# Editing a minibinder against a cupin domain protein

The starting design was a 67-residue helical minibinder that lay with its first and third helices against the target, a cupin domain-containing protein from *Faecalicoccus pleomorphus*. Structures and changes in binding were all computed, not measured in the laboratory.

Target sequence: MEYIQKKEVAIDALPGRGLQRIVGKQSLFDSDQMTVGYALYSKEYGEMEPHSHAEETVIITHSEKGWIEWGDTRDNLSHRCELEEGMVFHIPKGEWHVFRYAEGGCVEIVFIYGQTDQVRPEDK

Starting binder: SRMEAFAARLRRLLREAIRAARGKDPEAVKAYEALLREVDNDPDMDLETIQRIFRQIRRIGFVKDDH

Folding the sequences together gives this model.
């Protein structure tokens, strides 16, 4: 068994978010079965673009004036839900979504994939 | 120890990346080999250094063609 405190994990600054990669193939804890980490969406990292990928589960760990938008295509995000800490979202493969926040706000999540070889479209 | 486990994981990851890149991307191989030497030459790496090397492996990103 291995463990780490969230605060010990360095944030990798990427376009639109700060990532803390904990479990997976190129993560602190090796896994060929799952990918787990934290993502922070805030002004510091710039605006996130809508994306879609493999099936994902998201747990909201913090929200300041945050919401999620989702839909069938990149250009038609017709659904919206305000975010509260503790909410859990199951995002089917291919469903387009993006996390948003108002000025001075932010969103932080735990993300979970059931595989380790998925490259997100935004990481191309 | 925890640090020894992380170092062992870095070596495995780097060796795998070198194998995957060999004959395909000589600059990636060179960069990965430099990181492997750094891991092998520093038995007292701290967590900050370990995580920097993980980031550098990802940024070299030889497996870009898989997405």
């Amino acid at each position: 068994m291995e463990y780490i405190q969230k605060k010990e994990v360095a944030i990798d600054a990427l376009p639109g978010r700060g990532l803390q990669r904990i479990v997976g193939k190129q993560s602190l804890f090796d896994s060929d079965q799952m990918t787990v980490g934290y993502a922070l969406y805030s002004k510091e990292y710039g605006e996130m673009e809508p994306h879609s990928h493999a099936e994902e589960t998201v747990i909201i760990t913090h929200s300041e004036k945050g919401w999620i938008e989702w839909g069938d295509t990149r250009d038609n995000l017709s659904h919206r839900c305000e975010l509260e800490e503790g909410m859990v979202f199951h995002i089917p493969k291919g469903e387009w979504h993006v996390f948003r926040y108002a000025e001075g706000g932010c969103v932080e999540i735990v993300f979970i994939y059931g595989q380790t070889d998925q490259v997100r479209p935004e990481d191309k | 120890s925890r640090m020894e486990a992380f170092a062992a994981r870095l070596r495995r990851l780097l060796r795998e990346a070198i194998r995957a890149a060999r004959g395909k991307d000589p600059e990636a191989v060179k960069a990965y080999e430099a990181l492997l030497r750094e891991v092998d030459n520093d038995p007292d790496m701290d967590l900050e250094t370990i995580q920097r090397i993980f980031r550098q492996i990802r940024r070299i990103g030889f497996v870009k063609d898989d997405h």

On helix 1, Arg2 and Arg9 formed salt bridges with the target's Glu8 and Glu2, while Phe6 rested on its Leu28 and Phe29. On helix 3, Gln51 hydrogen-bonded to the target backbone at Glu8 and Ala10, Phe54 covered target residues 26 to 28, Arg58 bonded to the backbone of target Gln26, and Arg59 paired with target Asp12.

Each trial edited the incumbent, the best design so far. Edited positions always belong to the binder.

## Phe13 and Pro66

With phenylalanine in place of Leu13 and proline in place of Asp66, predicted affinity was essentially unchanged, and the incumbent stayed. Leu13 had touched target Gln26; in a shifted pose, the larger ring also reached Lys25 and Asp30. Position 66 had no stable contact before or after. The binder's Arg12 and Asp65 gained salt bridges, but Arg9 lost packing, perhaps offsetting them.

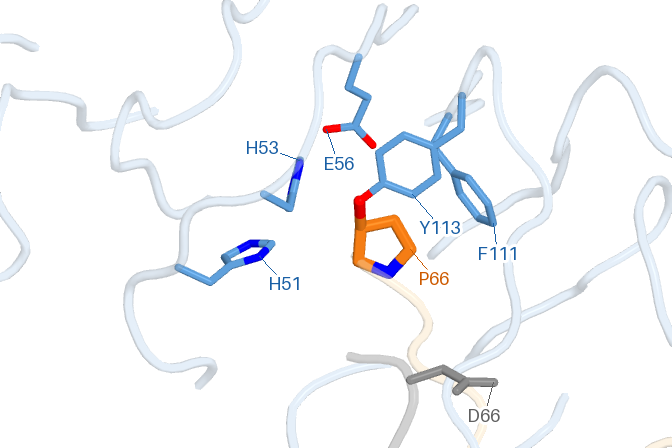
Proline in place of Asp66 near target Phe111 and Tyr113, with the old binder overlaid on the new pose; old side chains are gray, new ones orange and target residues blue. These views use one predicted model apiece and draw its polar contacts as dashes; some don't hold up in repeat predictions, and the text doesn't count them.

## Phe13 and Pro64

Phenylalanine in place of Leu13 and proline in place of Lys64 ranked about level with the incumbent and were not kept. Phe13 touched only target Gln26, as leucine had, and neither residue at 64 engaged the target. As the pose moved, Arg12 paired with target Asp30 while Arg9 left target Leu28, apparently an even trade.

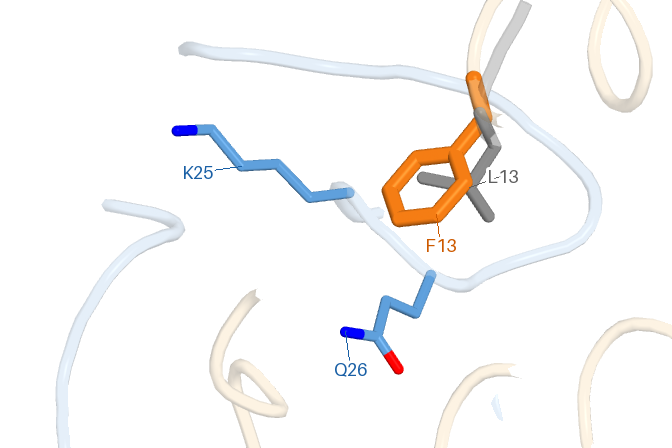
Phenylalanine in place of Leu13 beside target Lys25 and Gln26.

## Phe13 and Val59

The modelled interface held steady with phenylalanine in place of Leu13 and valine in place of Arg59, so the incumbent remained. Valine gave up the salt bridge to target Asp12, while Phe13 and Arg12 both reached target Asp30 in a shifted pose. The lost bridge thus seemed dispensable, or at least replaceable.

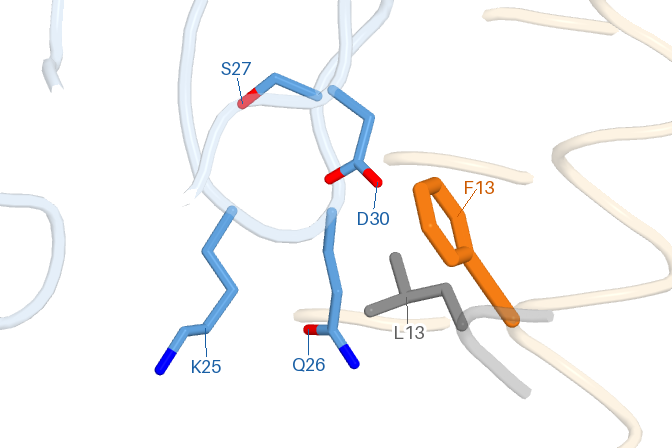
Phenylalanine in place of Leu13 near target Gln26 and Asp30.

## His2 and Asn59

Histidine in place of Arg2 and asparagine in place of Arg59 were predicted to diminish binding and were discarded. The variant could not be placed reliably. Both arginines had paired with target acids, Glu8 and Asp12, which shorter, largely neutral residues cannot do as well. Since Val59 had been tolerated, Arg2 was the likelier loss.

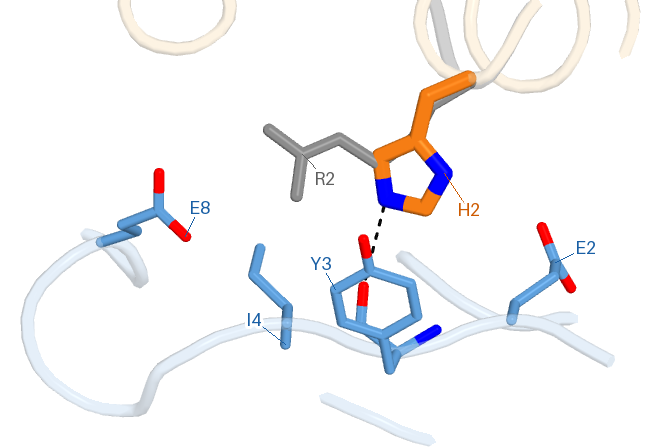
Histidine in place of Arg2 near target Glu2 and Glu8.

## Trp6 and Tyr9

With tryptophan in place of Phe6 and tyrosine in place of Arg9, the modelled interface deteriorated sharply, and the pair was dropped. No dependable pose emerged. Tyrosine could not reproduce the salt bridge to target Glu2, and tryptophan may have been too bulky against target Leu28 and Phe29.

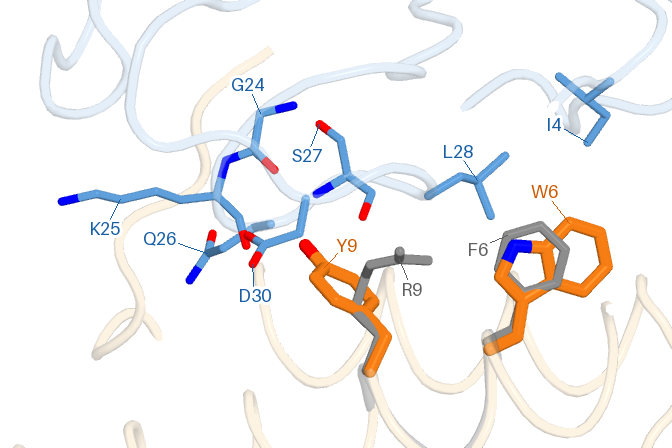
Tryptophan in place of Phe6 and tyrosine in place of Arg9, overlaid on the earlier pose near target Leu28 and Asp30.

## Tyr9 and Tyr13

Tyrosine in place of both Arg9 and Leu13 ranked worse and was set aside. Its placement was uncertain. A ring at 13 had been tolerated, so suspicion fell on the loss of Arg9, which had combined a salt bridge with a hydrogen bond to the backbone of target Leu28.

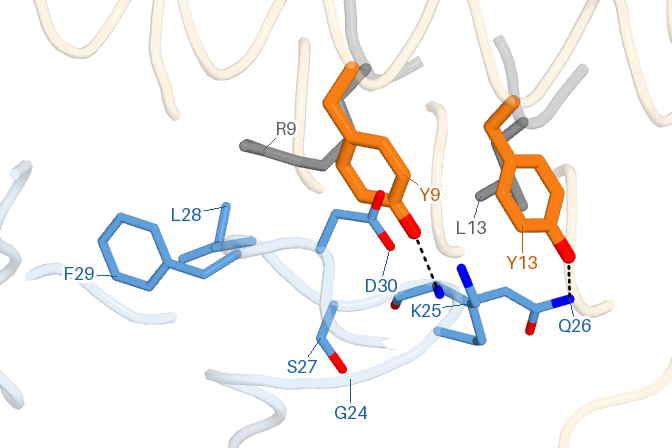
Tyrosine in place of Arg9 and Leu13 along target residues Gly24 to Asp30.

## Ala58 and Gly59

Predicted affinity decreased with alanine in place of Arg58 and glycine in place of Arg59, leaving the incumbent standing. The pose was unresolved. Alanine was too short to inherit the packing on target Arg21 and Gln26 or the backbone hydrogen bond, while glycine removed the bridge to target Asp12 and may have loosened the helix.

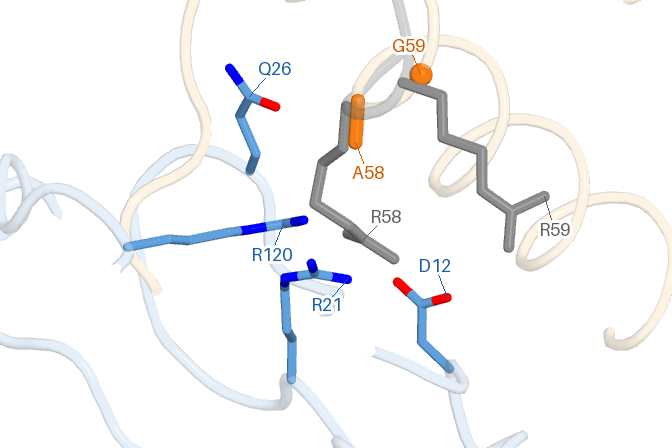
Alanine in place of Arg58 and glycine in place of Arg59 near target Asp12, Arg21 and Gln26.

## Arg47 and Thr67

A variant with arginine in place of Leu47 and threonine in place of His67 was expected to be a much weaker binder and was rejected. Leu47 had rested on target Glu8, whereas His67 had no stable partner. Arginine might have seemed suited to that glutamate, but without a trustworthy pose the size of the decline went unexplained.

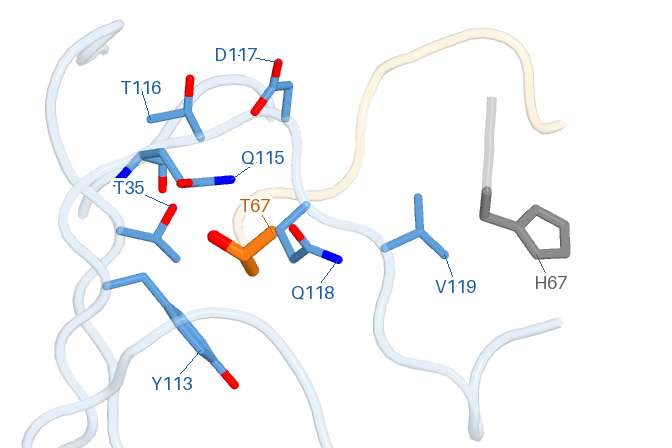
Threonine in place of His67, overlaid on the earlier pose near target Tyr113 and Gln118.

## Asn47 and Phe51

Asparagine in place of Leu47 and phenylalanine in place of Gln51 ranked worse and were not adopted. No convincing arrangement was found. A phenyl ring cannot make glutamine's hydrogen bonds to the target backbone at Glu8 and Ala10, and asparagine offered less packing surface than leucine; either could have mattered.

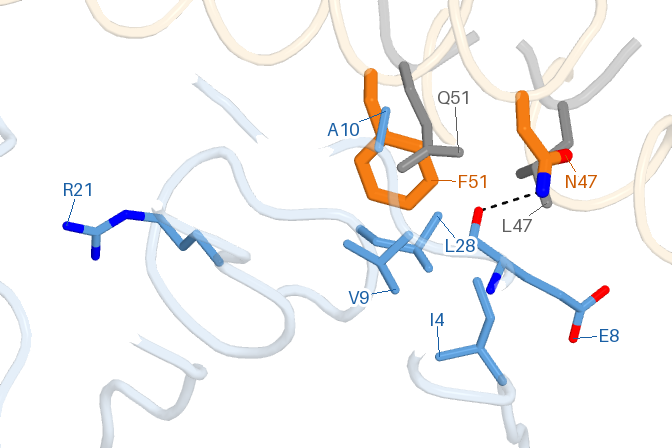
Asparagine in place of Leu47 and phenylalanine in place of Gln51 near target Glu8, Ala10 and Leu28.

## Leu6 and Gln9

The modelled interface deteriorated with leucine in place of Phe6 and glutamine in place of Arg9, and both were dropped. The binder's position was ill defined. Although fairly conservative, the edits plausibly covered less of target Leu28 and Phe29 and removed the charge facing target Glu2.

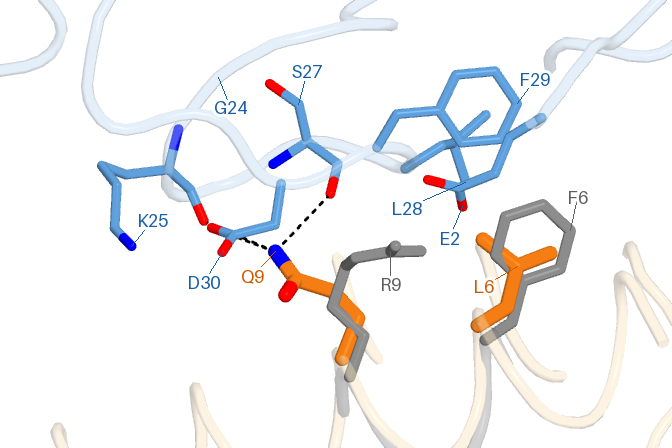
Leucine in place of Phe6 and glutamine in place of Arg9 near target Glu2, Leu28 and Phe29.

## Leu9 and Glu58

Leucine in place of Arg9 and glutamate in place of Arg58 were predicted to diminish binding greatly and were discarded. No reliable pose remained. Glutamate could in principle have relieved the like-charge pairing with target Arg21, but the edits removed two side chains that hydrogen-bonded to the target backbone, which probably counted for more.

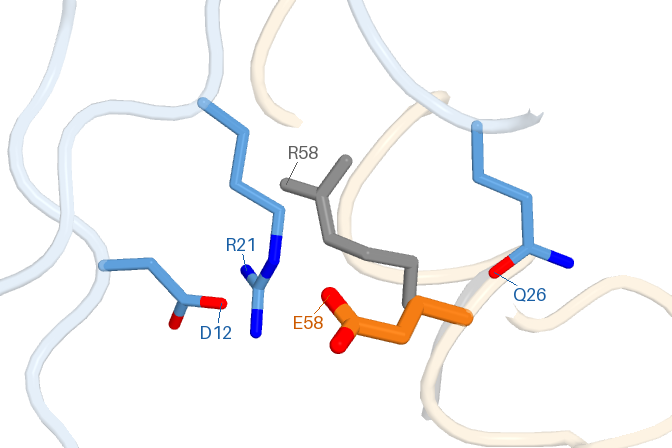
Glutamate in place of Arg58, overlaid on the earlier pose near target Arg21 and Gln26.

## Met57 and Ile63

With methionine in place of Ile57 and isoleucine in place of Val63, predicted affinity increased, and the variant became the incumbent. Ile57 had only grazed target Gln26, and Val63 had been unengaged. In a shifted pose, both new residues packed on Gln26, with Ile63 also reaching target Lys25, while Arg2 gained contact with target Tyr3. Longer nonpolar side chains probably suited the aliphatic stems of Lys25 and Gln26, though neither edit was tested alone.

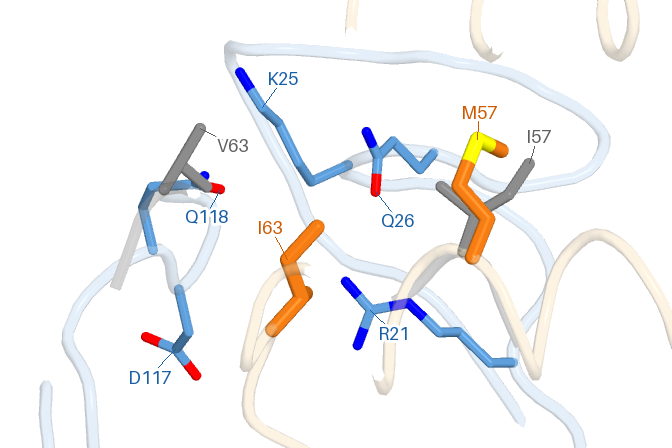
Methionine in place of Ile57 and isoleucine in place of Val63 near target Lys25 and Gln26, with the old binder overlaid on the new pose.

## Pro66 and Gly67

The modelled interface improved with proline in place of Asp66 and glycine in place of His67, and both were carried forward. In the incumbent the binder's tail already reached the target, Asp66 touching Tyr113 and His67 bonding to Arg17, Tyr41, Glu56 and Tyr113. Glycine surrendered the histidine's side-chain contacts but made backbone bonds to target Arg17 and Tyr113. Proline bonded through its backbone to Arg17 and settled against target Leu19, Arg21, Thr35, Phe111 and Tyr113.

This largely nonpolar site plausibly preferred a ring to a carboxylate. Pro66 had brought no gain in the first trial, so its value may have depended on the new pose or on Gly67.

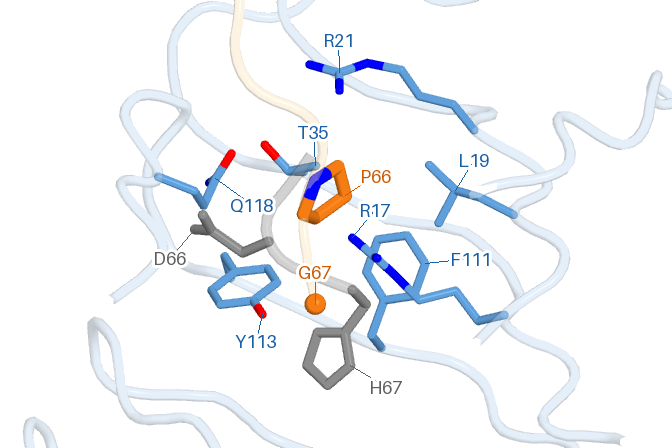
Proline in place of Asp66 and glycine in place of His67 among target Arg17, Leu19, Phe111 and Tyr113.

## Phe13 and Pro64 on the edited incumbent

Phenylalanine in place of Leu13 and proline in place of Lys64 now ranked worse and were not kept. Phe13 added target Gln26 to leucine's contact with Asp30, and Pro64 kept the backbone bond to target Arg21 while touching Gln118. Arg2, however, lost its hold on target Glu2 and Tyr3. These mixed changes gave no clear explanation.

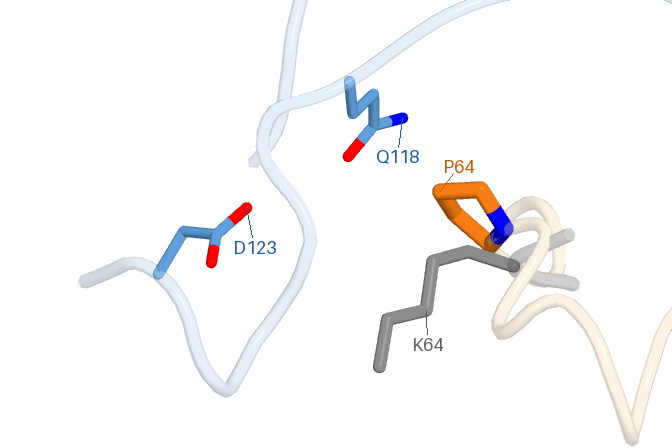
Proline in place of Lys64 near target Gln118 and Asp123.

## Met2 and Leu9

Predicted affinity fell steeply with methionine in place of Arg2 and leucine in place of Arg9, so the incumbent stayed. The variant had no well-defined pose. Nonpolar side chains could supply neither the salt bridges to target Glu8 and Glu2 nor the hydrogen bonds to its backbone, suggesting that helix 1 still needed its polar anchors.

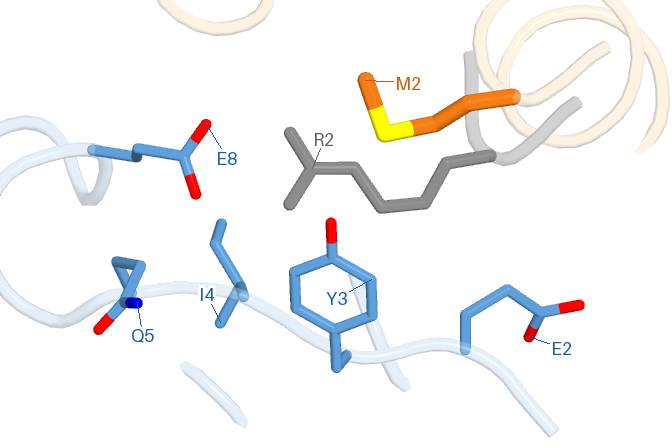
Methionine in place of Arg2, overlaid on the earlier pose near target Glu2, Tyr3 and Glu8.

## Gln6 and Gln59

Glutamine in place of both Phe6 and Arg59 ranked far worse and was rejected. The pose again could not be trusted. The bridge to target Asp12 had earlier seemed expendable, so the likelier cause was setting a polar amide against hydrophobic target Leu28 and Phe29.

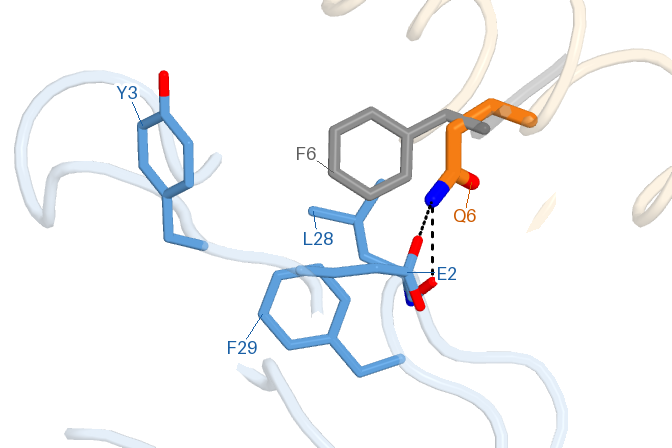
Glutamine in place of Phe6 near target Leu28 and Phe29.

## Gly62 and Pro64

Glycine in place of Phe62 and proline in place of Lys64 were predicted to boost binding, giving a new incumbent. Position 62 made no stable contact in either form. Pro64 retained the backbone bond to target Arg21 and packed on its Gln118 and Val119. Arg2 lost the same contacts as with Phe13 and Pro64, so that loss alone was unlikely to explain the earlier decline. Proline's effect apparently depended on its partner edit; glycine may have let the tail turn more easily.

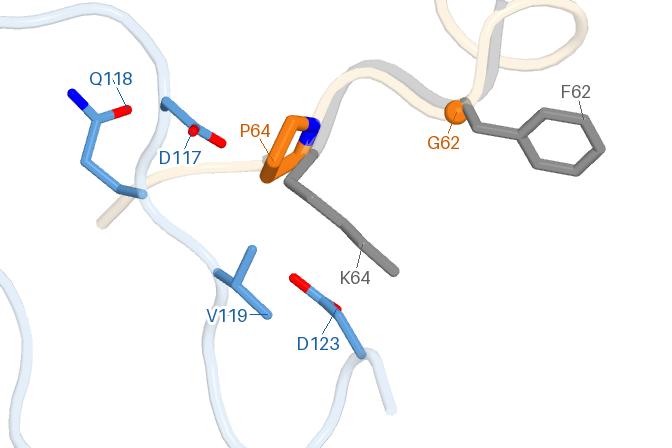
Glycine in place of Phe62 and proline in place of Lys64 near target Gln118 and Val119.

## Thr5 and Arg31

With threonine in place of Ala5 and arginine in place of Ala31, the design was expected to be a stronger binder and became the incumbent. Position 5 only brushed target Glu2 before and after, and position 31, on helix 2, had no lasting contact. The contacts did not account for the gain.

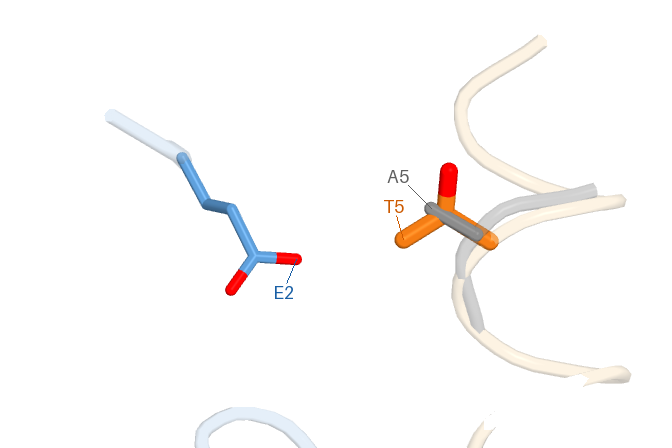
Threonine in place of Ala5 beside target Glu2.

## The resulting design

The best design overall ranked far better than the start, and its interface was predicted with confidence. It carried Thr5, Arg31, Met57, Gly62, Ile63, Pro64, Pro66 and Gly67.

Final binder: SRMETFAARLRRLLREAIRAARGKDPEAVKRYEALLREVDNDPDMDLETIQRIFRQMRRIGGIPDPG

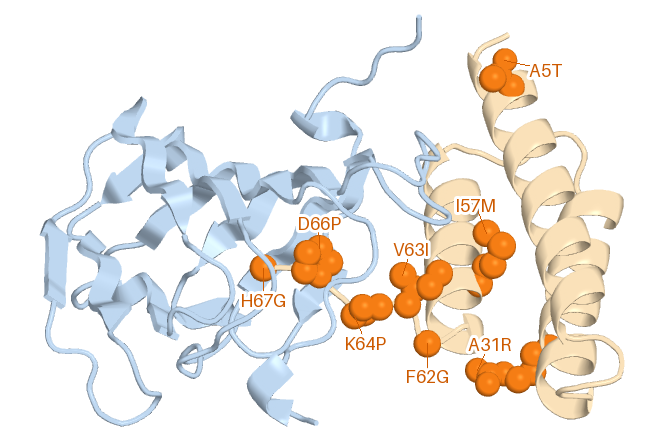
The final complex, with the target pale blue, the binder pale orange and side chains that differ from the start as orange spheres.

## What this target wants from a binder

The predictions favored keeping the helical anchors: arginines at 2 and 9 for target Glu8 and Glu2, phenylalanine at 6 for target Leu28 and Phe29, leucine at 47, and Gln51 and Arg58 for hydrogen bonds to the target backbone. Every variant altering one of these ranked worse, although paired edits left individual contributions uncertain. Phe54, never edited, also stayed in the interface.

Beyond this core, they favored longer nonpolar residues at 57 and 63 against target Lys25 and Gln26, and a tail of glycines at 62 and 67 and prolines at 64 and 66. That tail offered backbone bonds to target Arg17 and Arg21 and set Pro66 against target Leu19, Phe111 and Tyr113. The predictions argued against neutralizing or reversing the anchoring charges, resizing Phe6 or making it polar, and enlarging Leu13, whose extra contacts never came with a better rank.